Interviewer: The starting design is a nanobody against carbon monoxide dehydrogenase from Pseudomonadota.

The target sequence is: MYNFRYHKAETIENATSLIAQSDDPKILAGGHTLIPTLKQRLSQPSDIIDISSIDELKAITLGNGYITIGALCTHSQISNSPDIKKNLPGLSELANQIGDPQVRHKGTIGGSIANADPAADYPAAVLALEGEIMTSIKNHLAANFFVDMFETALVSDEIITGIRLKIPNSSTYKKFRNPASGYAMVGVFMARYDNDVKIAVTGASSSAYRMEDLEGLLNINFNNDIMADINIDTTNFNDDIHASAKYRGIILRVLLEEAILELR

The nanobody, numbered sequentially along its chain, is: QLQLVESGGGLVQAGGSLRLSCTASGSVFREGWFRQGPGKEREFVAYIYVPDGTIYYADSVKGRFTISRDNAKNTLYLQMNSLKSEDTAVYYCAAAESDFPDSYVWGKGTRVTVSS

Modelled complex:
Amino acid sequence: MYNFRYHKAETIENATSLIAQSDDPKILAGGHTLIPTLKQRLSQPSDIIDISSIDELKAITLGNGYITIGALCTHSQISNSPDIKKNLPGLSELANQIGDPQVRHKGTIGGSIANADPAADYPAAVLALEGEIMTSIKNHLAANFFVDMFETALVSDEIITGIRLKIPNSSTYKKFRNPASGYAMVGVFMARYDNDVKIAVTGASSSAYRMEDLEGLLNINFNNDIMADINIDTTNFNDDIHASAKYRGIILRVLLEEAILELR
Amino acid sequence: QLQLVESGGGLVQAGGSLRLSCTASGSVFREGWFRQGPGKEREFVAYIYVPDGTIYYADSVKGRFTISRDNAKNTLYLQMNSLKSEDTAVYYCAAAESDFPDSYVWGKGTRVTVSS
């Protein structure tokens, strides 16, 4: 059996220093990971750095037109937060639709974002809410963070510490589930700001993206009647035995229309 | 704890075919193949979302590789056709036990060598 050094970090700064000083660090977060799937170490660690007791990682903080969510906040914590329900209702709705209650009590926003799984719901919210992914190394703009399936802008030993989201006037999340399984094929996060509309899509392609052309049109006239003139480009949509790329485009149109109706 | 056992690796000539298998010891929601070539970073190959059968492929293998699953045997397959020297790698099976996983469980890998 190989020996390793165990460290219990009490602050983000302490954890960051320990990671930088270790030859082969492994992060322990109460059975969770904040490291991308492709960057997970498969070898014996020299050091185990336990971040599970850092209170800042579990906090939801409101201030200056933003909400900051610690990376170890669970889906249940986000869904039930009074500050999230009031200021980011679309995010509360999103978190409440993740898995079942047991999944929501265990899974974290930081873990979900780090994995960049194609079925992940949070990337749409983070993109539409002009989010920043805060890490042990730097802050990443959401627009530059999701590269491909299982691939993010994170580097080796970089851990997510928090997510910073800009508070909109209104928001909603619409999700189309497979009837047999109940899992999402397409998700749409829509947010309205004073002079902007933000729309992000997840589940339809290999990674989440913004609908910038539609955002511009809806910012001028926030009404479903513009949807008649919209052509949804499905060139890069998933195509499988359950749904064609064309069918996913039809689903996306329906979800967009529902979101527009709700937020008008 | 979930365990994954890969098999089917070996030596094959370019243009040939090989079939990899991965048997899981318990329920999985997401399961796939990843590979690491000589001197390269680990990369995604193919995966399946088990509850609804949704399949994704990396662009480099699309049209040549087919992922499938026998749910009764709890076994994932990767049929690799039209193999190229660039496909030489250790192939890993990885799986997640939940719909929104914090982490993946990895197999030990099986080596595929494509000779010219």

How does it sit?

Designer: All structures and binding effects here are computed, with no binder made or tested. Binder F34, F44 and Y47 gather around target F150, while binder R42, Y92 and W106 lie against target L42. Target D117 takes a salt bridge from binder R30 and a hydrogen bond from Y47, and binder Y49 rests on target Y183.

Interviewer: What does F29V do?

Designer: It is predicted to diminish binding. Binder F29 has no steady target contact here, and the valine design has no reliable modelled placement, so contacts don't explain the loss. The starting design remains the parent.

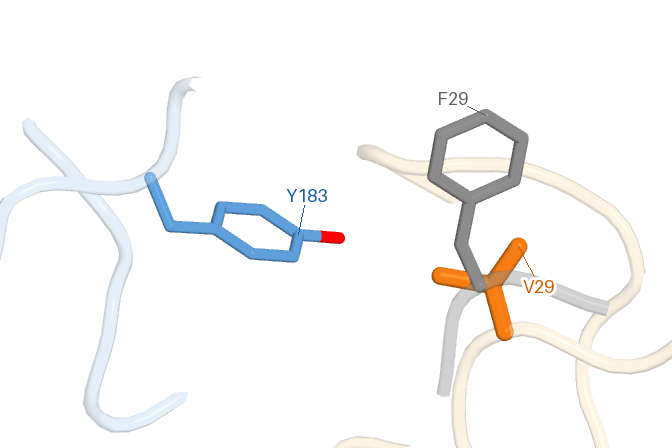
F29V is shown near target Y183, with the old side chain gray, the new one orange and the target blue. Only one of the repeated predictions is pictured each time, with dashes for its possible hydrogen bonds; the discussion ignores those that don't recur across predictions.

Interviewer: And Y56I?

Designer: This design is predicted to bind more weakly, so the tyrosine stays. Its ring lies against target P118, M149 and N238. A shorter, branched isoleucine may cover that surface poorly, but its placement is too uncertain to tell.

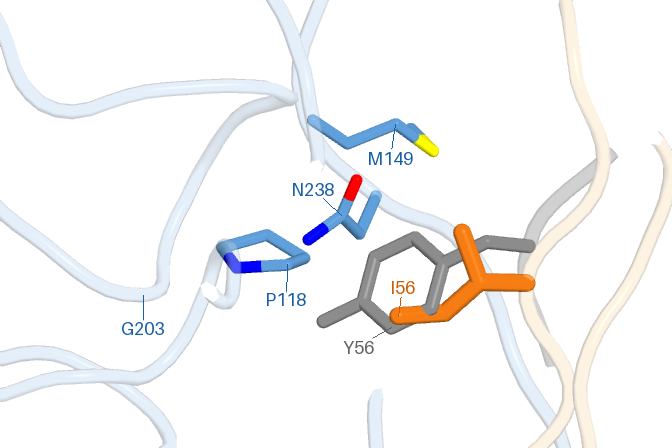
Y56I is shown with target P118, M149, G203 and N238.

Interviewer: What about G53L?

Designer: Predicted binding is essentially unchanged. The glycine grazes target H242, and leucine finds no steady partner, although neighbouring binder T54 gains a hydrogen bond to that histidine. The parent keeps glycine.

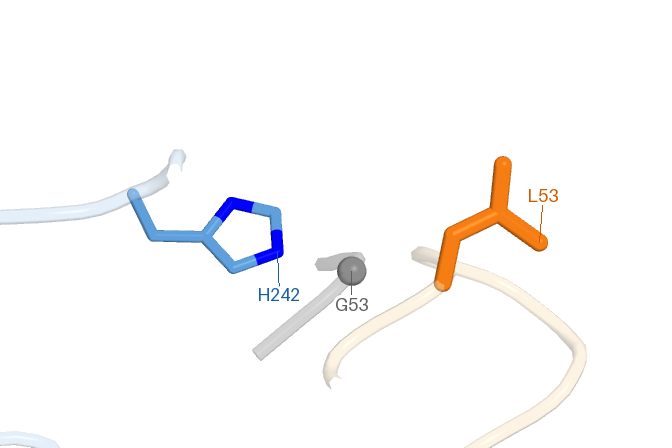
G53L is shown beside target H242.

Interviewer: How does P51Y fare?

Designer: It is predicted to boost binding, and this design becomes the parent. Proline has no steady contact, and tyrosine only brushes target A180. The benefit may be indirect, since binder D52 gains a hydrogen bond to target S181, and binder Y104 gains one to target N115.

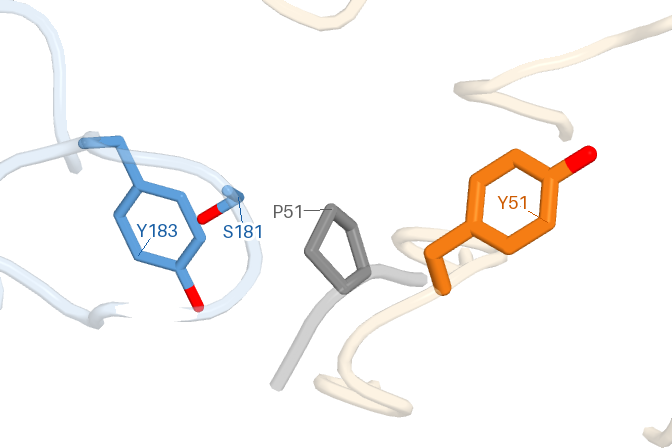
P51Y is shown with target S181 and Y183.

Interviewer: What happens with Y49R?

Designer: The change is predicted to stabilize the complex and is carried forward. Tyrosine hydrogen-bonds to target D117 and leans on target Y183. Arginine keeps the ring contact and forms a salt bridge with the aspartate, which binder R30 gives up. A long, positive side chain plausibly suits an acid beside an aromatic ring. Binder D99 also gains a hydrogen bond to target Y183.

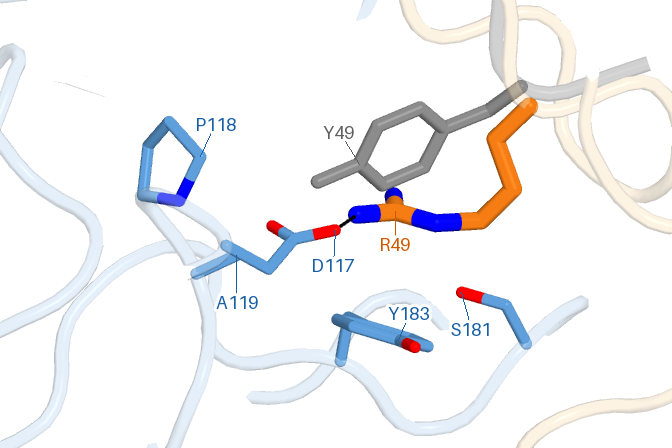
Y49R is shown with target D117, S181 and Y183.

Interviewer: And Y51P/P101D?

Designer: Together they are predicted to boost binding, giving a new parent. Restoring proline at 51 trades tyrosine's contacts, now with target A180 and S181, for a light touch on A180. At 101, proline sits against target G111 and N115, whereas aspartate has no steady partner. However, binder D102 gains a hydrogen bond to the backbone of target T33, and binder Y104's backbone gains one to target Q40. Removing P101 may let the loop settle differently, though that change isn't examined alone.

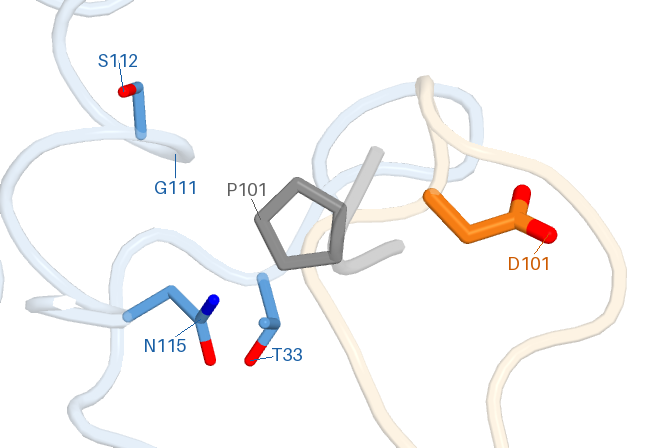
P101D is shown with target T33, G111, S112 and N115.

Interviewer: What about R30K/R49Y/Y104D?

Designer: That design is predicted to bind far more weakly and is set aside. Binder K30 takes over the salt bridge to target D117, Y49 offers that acid a hydrogen bond, and binder Y47 loses its own. At 104, aspartate hydrogen-bonds to target T37, replacing a ring contact, and the backbone bond to target Q40 goes. Undoing the favourable arginine probably contributes, but the three effects can't be separated.

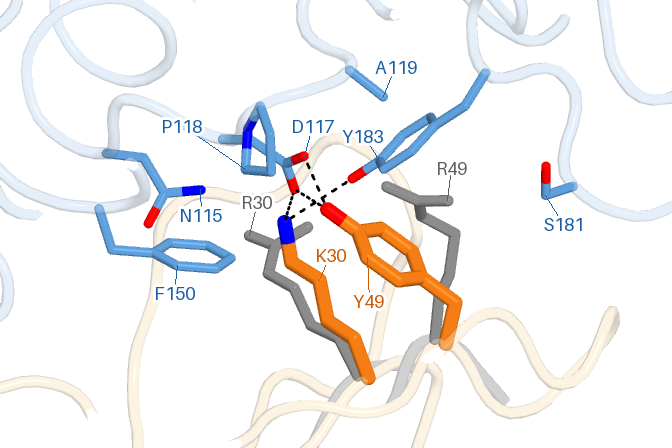
R49Y and R30K are shown with target N115, D117, F150 and Y183.

Interviewer: What does F100G do?

Designer: It leaves predicted binding about level, and the parent stands. Phenylalanine lies against target Q102, V103 and K106, while glycine just skims target V103 and G107. Binder D102 and Y104 also lose hydrogen bonds. The ring appears dispensable despite its contacts.

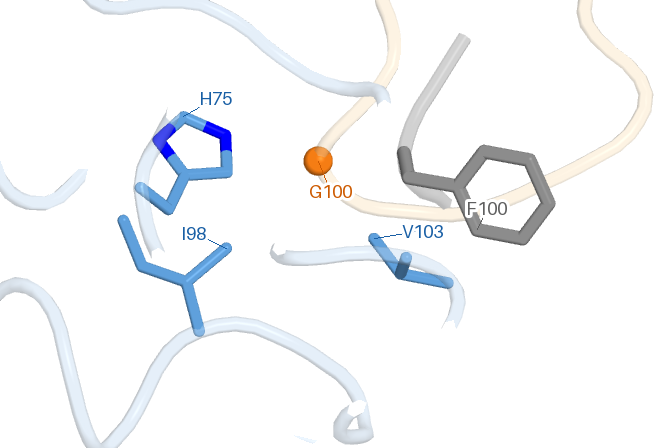
F100G is shown near target H75, I98 and V103, with the old binder laid onto the new pose.

Interviewer: And Y56V/D102H?

Designer: The pair is predicted to destabilize the complex, so neither is kept. Binder Y56 spans target P118, M149 and F150, but valine reaches only M149. Histidine at 102 touches target G111 and N115 and bonds through its backbone to target Q40, giving up aspartate's contacts with target H32 and T33. As with Y56I, losing the ring may matter, though either change could be responsible.

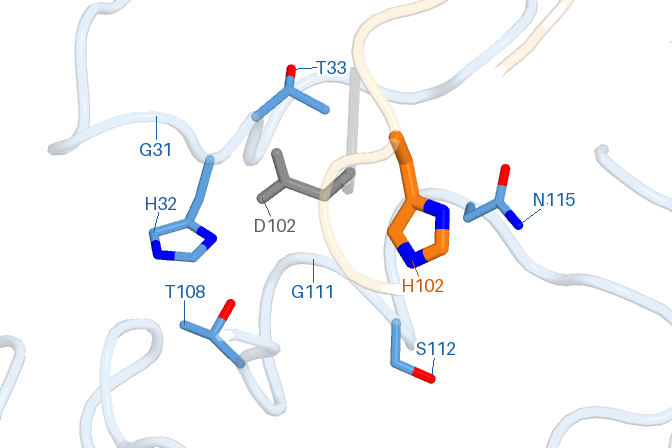
D102H is shown with target H32, T33, G111 and N115.

Interviewer: How does R30K/D52E/D99E fare?

Designer: It is predicted to diminish binding, although every charge is preserved. Binder K30 hydrogen-bonds to target Y183, and E52 retains aspartate's bonds to target S181 and H242. The longer acid at 99 comes close to target D100, so repulsion is a possible cause. Binder D102 and Y104 lose hydrogen bonds too. The parent is unchanged.

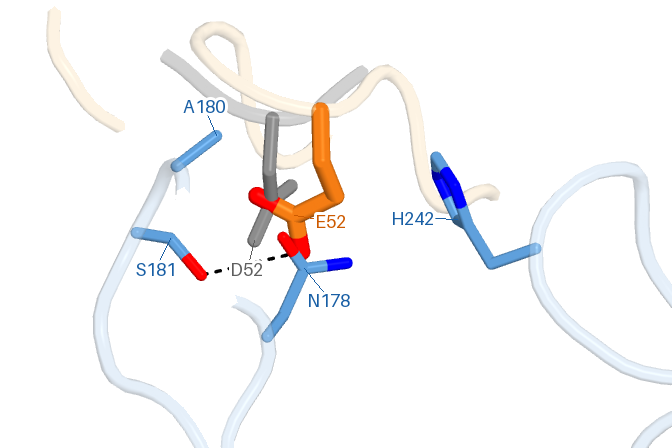
D52E is shown with target N178, A180, S181 and H242.

Interviewer: What about R30K/D99H/F100G?

Designer: This design is predicted to bind more tightly and becomes the parent. Aspartate at 99 contacts target V103 and Y183. Histidine nestles against target I98, G99, G182 and Y183, and hydrogen-bonds to the backbones of target G99 and S181. Binder G100 trades the ring's contacts for a backbone bond to target H75, and binder K30 bonds to target Y183, which arginine only grazes. Since F100G alone is neutral, histidine is a plausible contributor, filling the site without a negative charge, but the credit belongs to the combination.

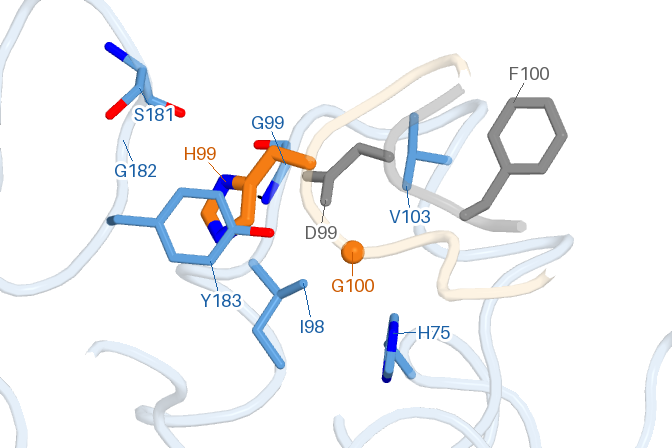
D99H and F100G are shown with target H75, I98, G99, S181 and Y183.

Interviewer: And Y47W?

Designer: Binding is predicted to stay much the same, and tyrosine is retained. Both rings rest on target F150. Tryptophan lacks the hydrogen bond to target D117, while binder Y104 gains contact with target L38, so that bond may be minor or compensated.

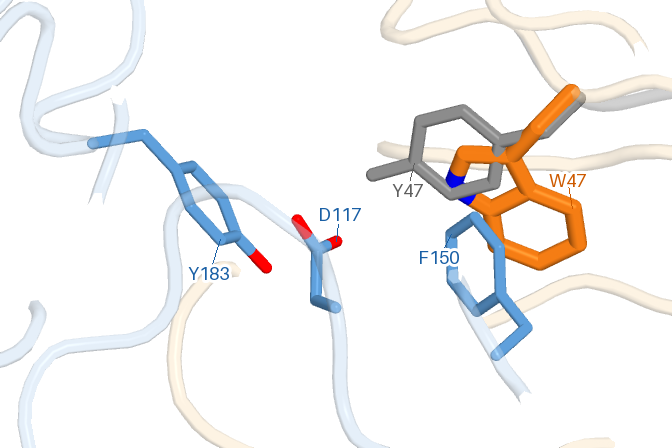
Y47W is shown with target D117, F150 and Y183.

Interviewer: What happens with T54V/Y56R/S103K?

Designer: The set is predicted to destabilize the complex greatly and is dropped. Valine cannot make threonine's side-chain hydrogen bonds, and the bond to target H242 disappears. Arginine at 56 forms a salt bridge with target D240, but leaves target P118 and F150 and approaches the positive target R248. Position 103 touches only lightly either way. Binder R49 also cedes its salt bridge with target D117 to binder K30. The new charge pairs apparently fail to offset the combined losses.

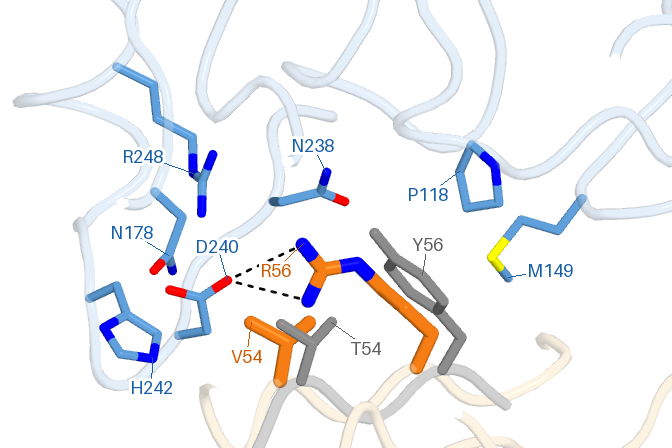
Y56R and T54V are shown with target P118, M149, D240, H242 and R248.

Interviewer: What does F29V do on this parent?

Designer: Here too it is predicted to diminish binding, so phenylalanine stays. The ring now lies against target S181 and Y183, while valine makes no lasting contact, and binder H99 loses touch with target I98. Because the change also hurts when F29 has no steady partner, the ring may help shape the binder's own loop.

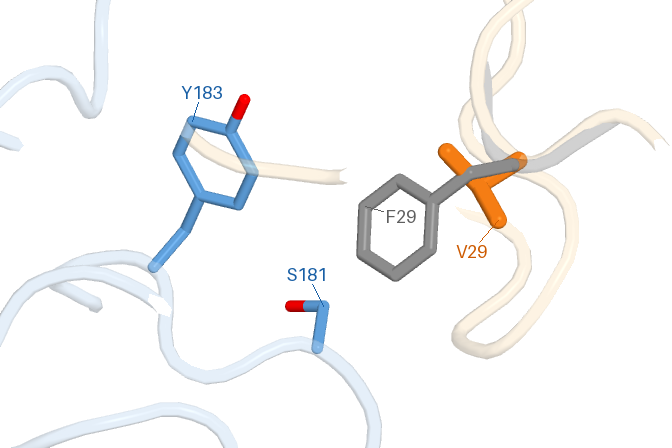
F29V is shown with target S181 and Y183.

Interviewer: And S98W?

Designer: The design is predicted to bind much more weakly and isn't kept. Serine brushes target V103, and tryptophan presses against both it and target K106. However, binder H99 loses its bond to the backbone of target G99 and its contact with target G182, and binder E41 loses its bond to target S156. The bulky ring may push its neighbour out of position.

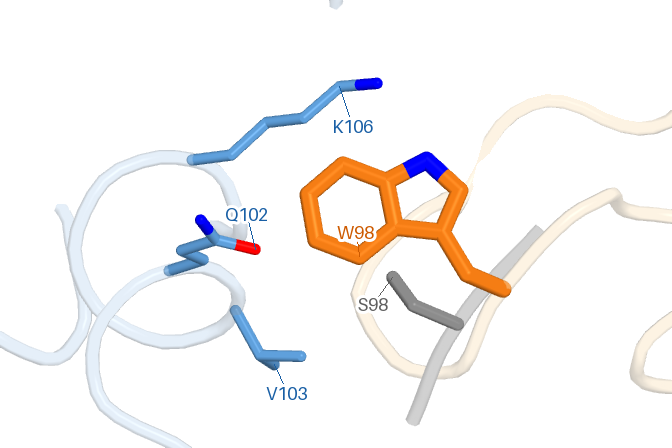
S98W is shown with target Q102, V103 and K106.

Interviewer: Which design comes out best overall?

Designer: The one carrying R30K/Y49R/D99H/F100G/P101D. It is predicted to bind far more tightly than the start, with a confidently modelled interface.

Its sequence is: QLQLVESGGGLVQAGGSLRLSCTASGSVFKEGWFRQGPGKEREFVAYIRVPDGTIYYADSVKGRFTISRDNAKNTLYLQMNSLKSEDTAVYYCAAAESHGDDSYVWGKGTRVTVSS

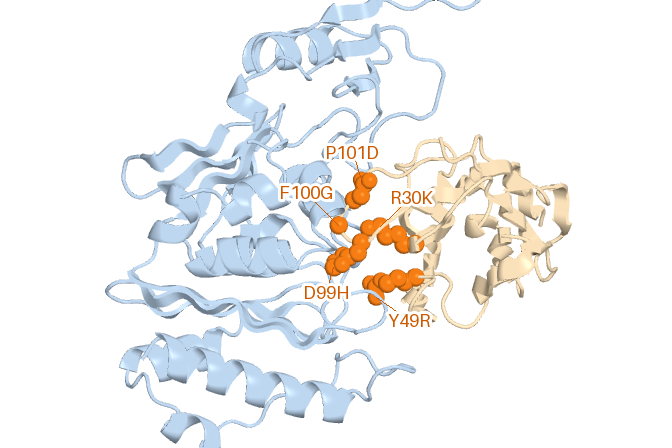
The whole complex is shown with the target pale blue, the binder pale orange and side chains that differ from the start as orange spheres.

Interviewer: What does this target want from a binder?

Designer: The predictions favor arginine at binder 49, linking target D117 and Y183, and aromatic rings at binder 44, 47 and 56 over the target's M149 and F150 patch. Binder 47 accepts tyrosine or tryptophan, and 29 prefers phenylalanine to valine. In the best design, binder D52 and T54 supply polar bonds around target H242, while binder R42, Y92 and W106 cover target L42. Binder K30, H99, G100 and D101 are favored as parts of combinations.

The predictions argue against tryptophan at binder 98 and small branched residues at 56. Less directly, they warn against moving the target D117 salt bridge away from binder 49, or placing like charges near target D100 and R248.